# Shaping a minibinder against a DUF86 protein

The surface covered by the binder consists of several target helices and a glycine-rich loop. The helices present arginines, aspartates and polar amide side chains, while the loop exposes its backbone. The target is a DUF86 domain-containing protein from Methanomicrobiales, and the binder is a helical miniprotein of 84 residues.

Target sequence: MNQTDALDLLIQTDTYLQESKEWLLHSYQICSGIGKKSAYSIEEMDAFEALSSRFARSSDILIQQMFRTIGVVELEPGGSVLDRINRAEKMGYIESAHDVRTIREIRNTIVHEYQHSEIIQLFHDLLDTTPILLESIESTHAYIARYQEK

Starting binder: MTLPERVIERYLAVGASPEELARMGFGEDVLDFIDPADRPKIDALIERAKSAGTEDEALAAFQDLANLYGDPDAAVLMRRALEQ

All structures here are generated by a model, and all outcomes are predicted by scoring them, not measured. Each step is compared with the reference, the best design so far, and substitutions always refer to the binder. The first reference is the starting design, which the model cannot place reliably on the target.

## 1. V14R/N67D/D73E

V14R/N67D/D73E comes out far ahead in the prediction and becomes the reference. The binder now has a defined pose. Its R14, in helix 1, lies against target V111 and hydrogen bonds to that residue's backbone. Binder D67, in helix 5, hydrogen bonds to target N108, and binder E73, in helix 6, forms salt bridges with target R68 and R84.

Glutamate reaches farther than aspartate, which may help it meet the arginines. Because the substitutions arrive together, however, none can take the credit alone.

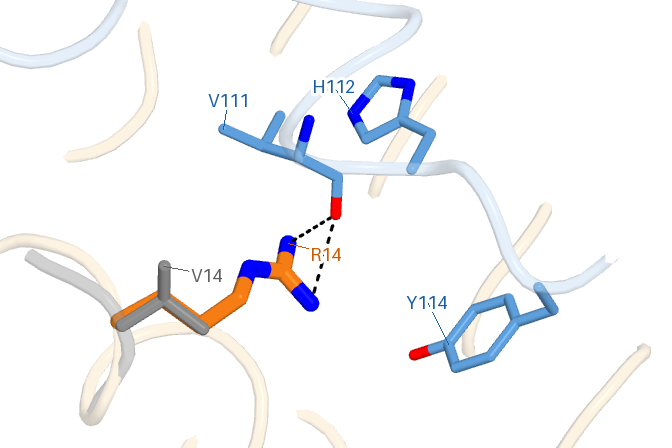
V14R near target V111, H112 and Y114, with the old side chain in gray, the new one in orange and target residues in blue. Dashes in these pictures mark polar contacts in a single prediction; only those that persist from model to model count as bonds in the text.

## 2. D35W

D35W gives a predicted gain and is carried forward. In its binder loop, D35 has no lasting contact with the target, whereas W35 rests on target G78, G79 and D83. Glycines leave the backbone accessible, so a broad ring plausibly fits well here. Elsewhere, binder P72 gains contact with target Q64, although binder D38 also comes near the like charge of target D83.

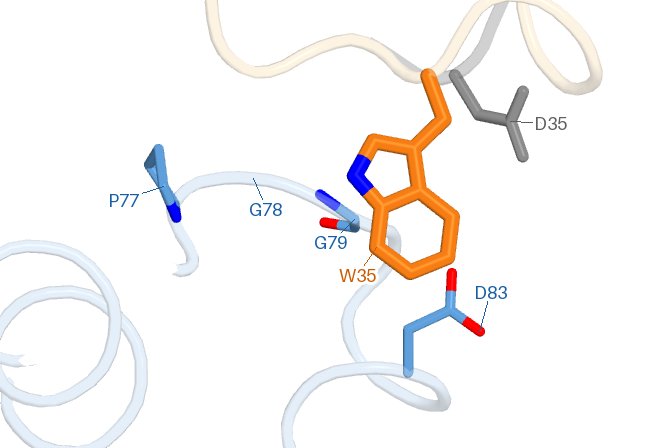
D35W with target P77, G78, G79 and D83.

## 3. D67N/L68T

D67N/L68T is far inferior by the score, and the reference stands. Both helix 5 positions keep their backbone hydrogen bonds, 67 to target R104 and 68 to target V81. However, N67 lacks the bonds that D67 makes to target N108 and H112, and binder F33 loses contact with target G78. A carboxylate may be the better acceptor at 67, but threonine, a poor helix former, could also contribute.

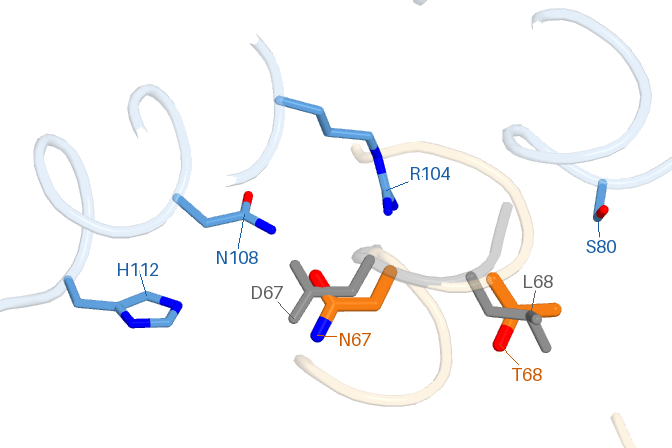
D67N/L68T with target S80, R104, N108 and H112.

## 4. G25Y/Q63Y

With G25Y/Q63Y, the design is much less likely to bind, by the model, and is set aside. In the reference, the backbone of binder loop residue G25 hydrogen bonds to target R68, and Q63 in binder helix 5 touches target H112. The variant has no reliable pose. Tyrosine may crowd either site or disturb a turn that needs glycine's flexibility.

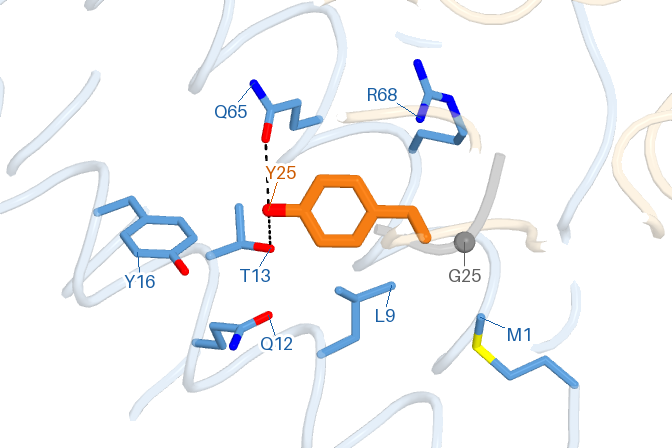
G25Y with target residues including L9, Q12, Q65 and R68.

## 5. F33Q/D38T/Q63N

F33Q/D38T/Q63N brings a large predicted loss and is dropped. F33, in binder helix 3, lies against target R68, V72, P77 and G78, with its backbone bonded to that of G79. Glutamine gives up the ring, and the shorter N63 may miss target H112. D38T, in helix 4, removes a charge near target D83, but any relief is insufficient. The model cannot settle on a placement, so these explanations remain inferences.

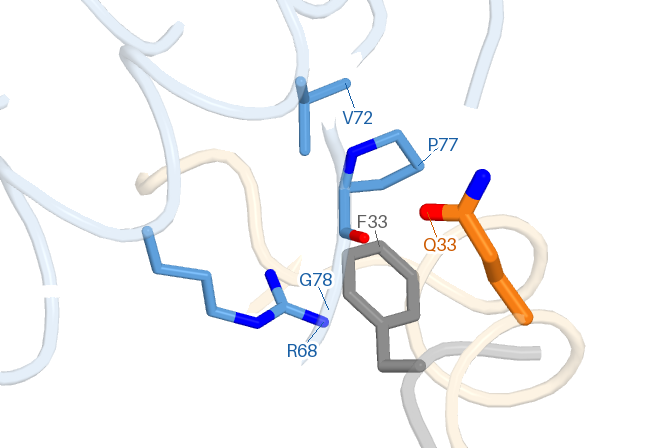
F33Q with target R68, V72, P77 and G78.

## 6. D38E/Q63I/E73D

D38E/Q63I/E73D falls far behind in the prediction, leaving the reference unchanged. No dependable pose remains. Shortening binder E73 may pull its charge away from target R68 and R84. Meanwhile, E38 retains the negative charge that lies near target D83, and I63 puts a branched, nonpolar group where glutamine meets target H112. Any of these could matter.

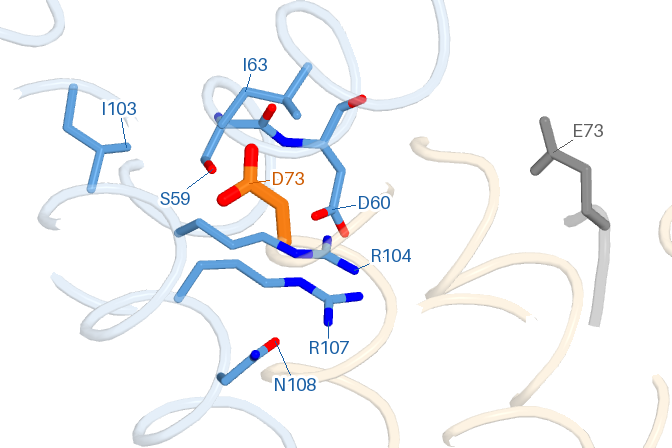
E73D with target residues including D60, R104, R107 and N108.

## 7. D67G

D67G alone produces a large predicted loss and is not kept. Glycine removes the side chain that hydrogen bonds to target N108 and H112, and the binder's placement becomes uncertain. It may also loosen helix 5, whose backbone meets target R104 here. This isolated change supports the suggestion from step 3 that aspartate suits position 67.

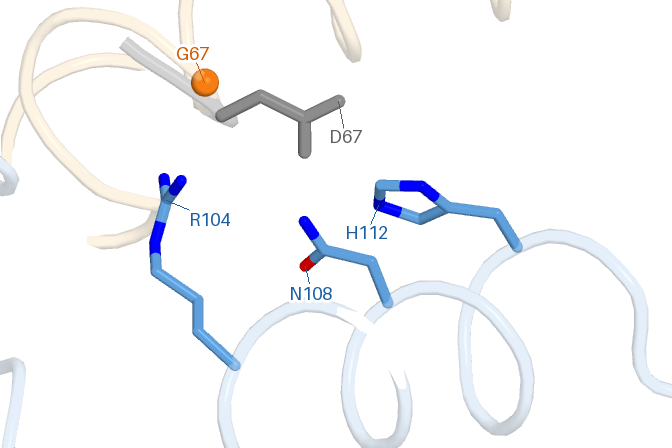
D67G with target R104, N108 and H112.

## 8. F33H/L68A

By the score, F33H/L68A is inferior, so the reference stays. Binder H33 hydrogen bonds to target R68 and still touches P77, but lacks phenylalanine's packing against R68, V72 and G78. The backbone bonds to target G79 and V81 survive, while binder P72 loses contact with target Q64. Reduced packing is a plausible cause, although the smaller A68 might also weaken the binder's own fold.

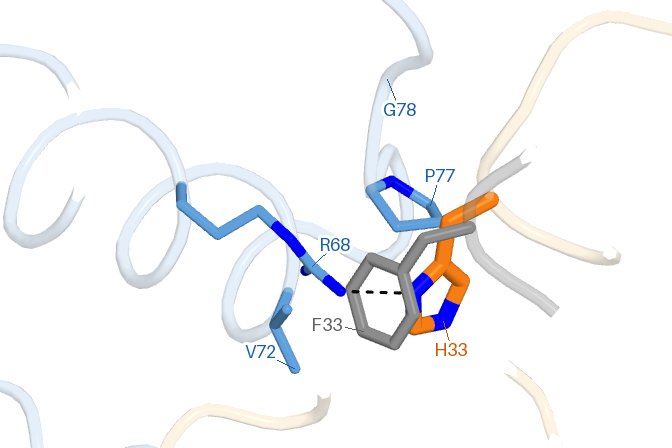
F33H with target R68, V72, P77 and G78.

## 9. D67N/Y69D/D71Y

The model rates D67N/Y69D/D71Y much less likely to bind, and it is discarded. In the reference, Y69 of binder helix 5 covers target G79 and S80, and its backbone bonds to target R84. D71 of binder helix 6 forms a salt bridge with target R107 and meets target Q64 through packing and a backbone hydrogen bond. The variant, which has no clear pose, gives up both that ring and that charge, along with the carboxylate at 67.

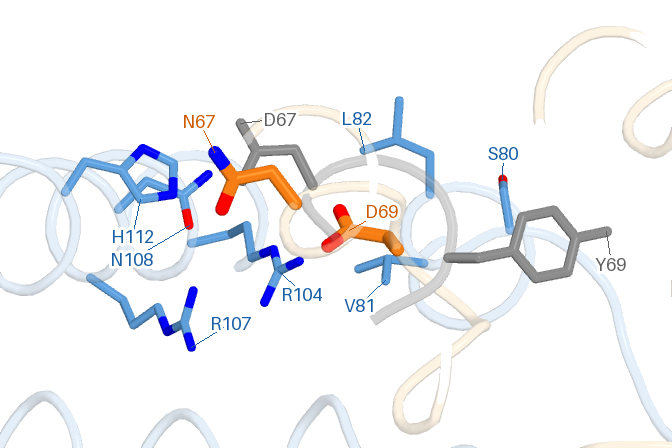
Y69D and D67N with target residues including S80, V81, R104 and N108.

## 10. F33E/D71E

F33E/D71E yields a large predicted gain and becomes the reference. Binder E33 trades much of the ring's packing for a salt bridge with target R68, while keeping contact with G78 and the backbone bond to G79. Binder E71 retains the salt bridge to target R107 and the backbone bond to Q64. It no longer packs against Q64 and remains near the like charge of target D60.

The surroundings adjust too. Binder D29 engages target M1, and binder W35 hydrogen bonds to the backbone of target P77. Binder M24 loses its packing against target Q65, and binder E73 releases R68 while holding R84. Giving each of these arginines its own acidic partner may explain the gain, but neither substitution is tested alone.

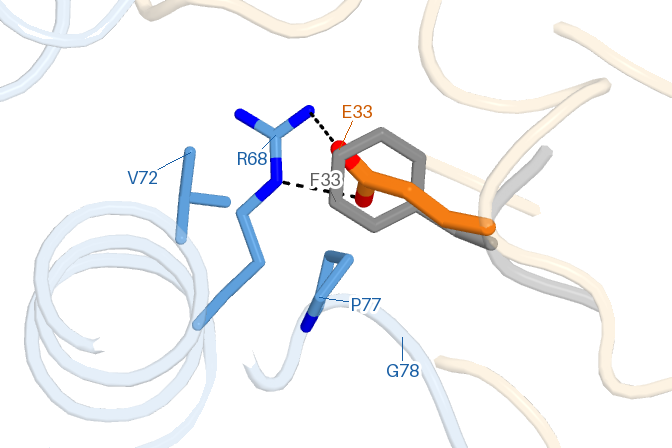
F33E with target R68, V72, P77 and G78.

## 11. M24H

M24H comes out behind in the prediction and is not retained. M24, in binder helix 2, only grazes target L9, Q65 and R68. H24 lies against target Y16 and hydrogen bonds to Q65. These added contacts do not explain the result, a reminder that a busier interface need not score better.

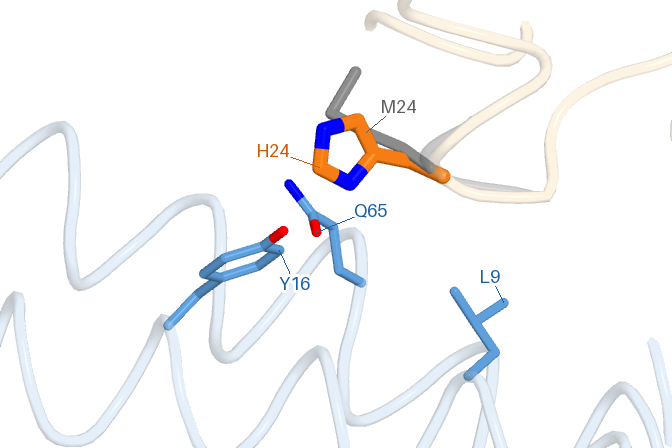
M24H with target L9, Y16 and Q65.

## 12. M24Q/Y69F

M24Q/Y69F scores as far inferior, and the reference holds. Both changes look mild, yet the model no longer finds a convincing pose. Phenylalanine keeps the ring that covers target G79 and S80 but lacks the hydroxyl, while glutamine makes position 24 more polar. The bond from binder Y69 to target R84 uses the binder's backbone, so the contacts offer no clear explanation.

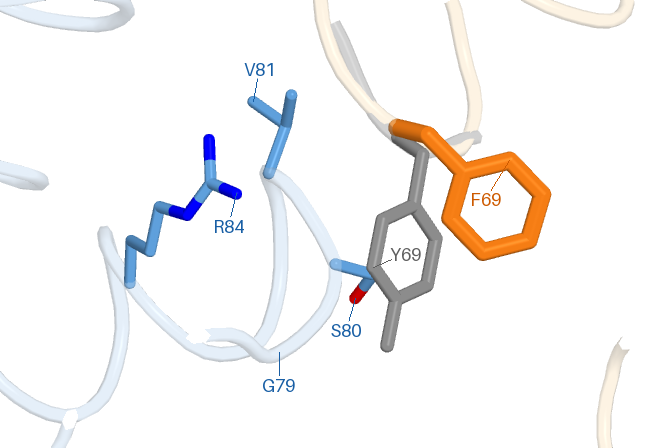
Y69F with target G79, S80, V81 and R84.

## 13. M24Q/W35D/Y69F

A large predicted loss follows M24Q/W35D/Y69F, which is also dropped. W35D removes the ring that lies over target G78, G79 and D83 and bonds to P77, and it may put a like charge near D83. Placement is again uncertain. Since the other substitutions already have that effect in step 12, the cost of W35D cannot be read here.

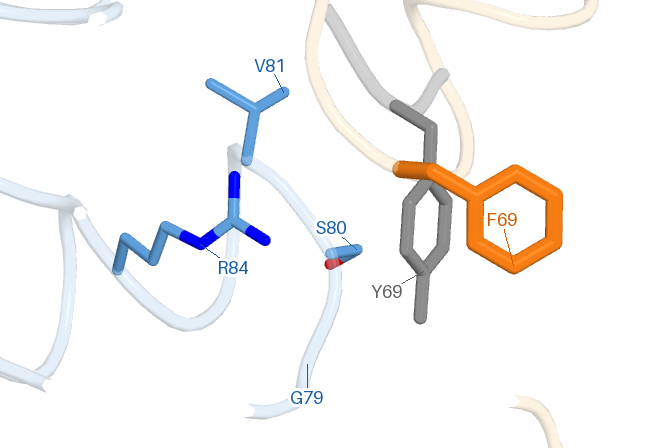
Y69F beside target G79, S80, V81 and R84.

## 14. W35R

W35R makes the design less likely to bind, by the model, so tryptophan stays. Binder R35 keeps the bond to the target P77 backbone, touches G78 and G79, and adds a salt bridge with D83. However, binder E33 loses its contact with target G78 and its backbone bond to G79. The new charge pair apparently does not repay a poorer fit along the loop.

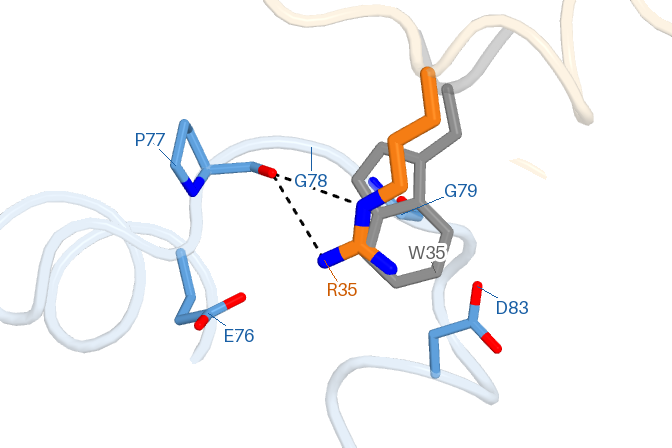
W35R with target E76, P77, G78, G79 and D83.

## 15. F26L/E71L/P72V

The prediction puts F26L/E71L/P72V far behind, and it is set aside. In the reference, binder loop residue F26 leans on target Q65 and R68, and P72 in binder helix 6 touches target Q64. The variant cannot be placed with confidence. L71 cannot form the salt bridge with target R107, and the other substitutions may alter packing and backbone shape.

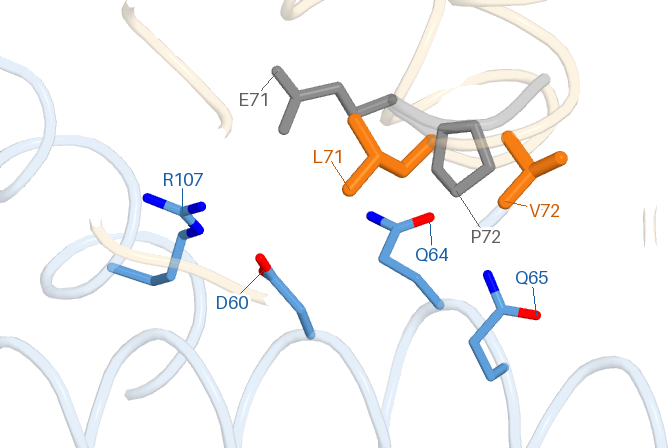
E71L/P72V with target D60, Q64, Q65 and R107.

## 16. F26I/E71K/E73D

F26I/E71K/E73D is a large predicted loss and leaves the reference in place. No trustworthy pose emerges. Binder K71 puts a positive charge where glutamate pairs with target R107, D73 shortens the reach toward target R84, and I26 removes the ring beside target Q65 and R68. Poorer charge pairing is a reasonable inference, though the effects cannot be separated.

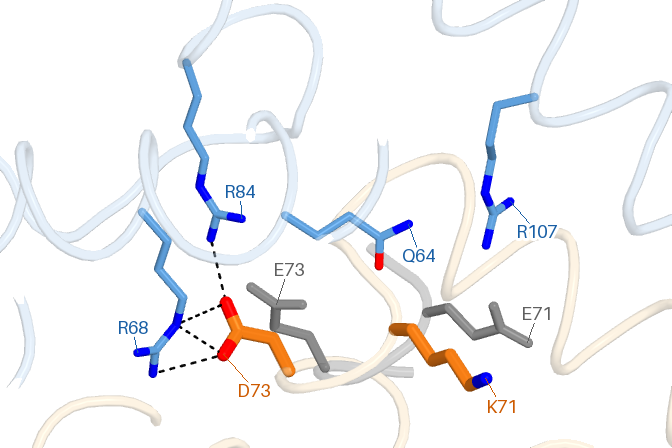
E73D and E71K with target Q64, R68, R84 and R107.

## What this target wants

The best design overall comes from step 10. It carries V14R/F33E/D35W/N67D/D71E/D73E and is far ahead of the start in the prediction.

Final binder: MTLPERVIERYLARGASPEELARMGFGEDVLDEIWPADRPKIDALIERAKSAGTEDEALAAFQDLADLYGEPEAAVLMRRALEQ

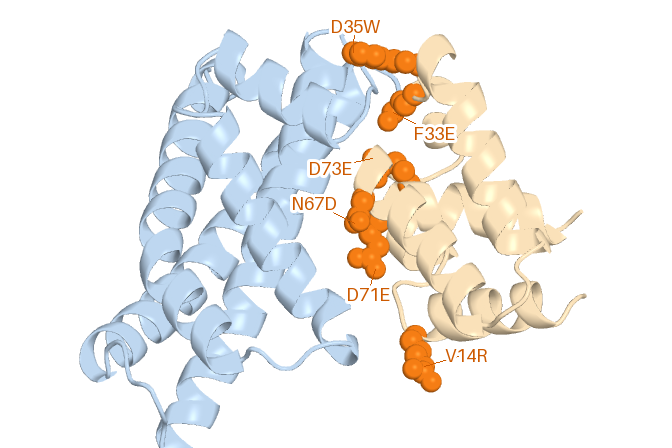
The final complex, with the target in pale blue, the binder in pale orange and side chains that differ from the start as orange spheres.

The predictions favor acidic side chains facing the target's arginines: binder E33 with R68, E71 with R107 and E73 with R84. They also favor aspartate at binder position 67, bonded to target N108. R14 is carried along, but makes no steady contact in the final interface.

Along the target's glycine-rich loop, the model prefers the broad rings of binder W35 and Y69, together with backbone pairing from binder E33 to target G79 and from binder L68 to target V81. Binder G25, F26, Q63 and P72 add contacts with the target helices, although they are only varied in combination. Single substitutions give the clearest support to W35 and D67, and to methionine over histidine at 24.

The predictions disfavor glycine at 67 and arginine or aspartate at 35, as well as combinations that remove the negative charge at 67 or 71, shorten E73, replace Y69 or add bulk at G25. They favor matching the arginines with acids while preserving a close fit against the loop's backbone.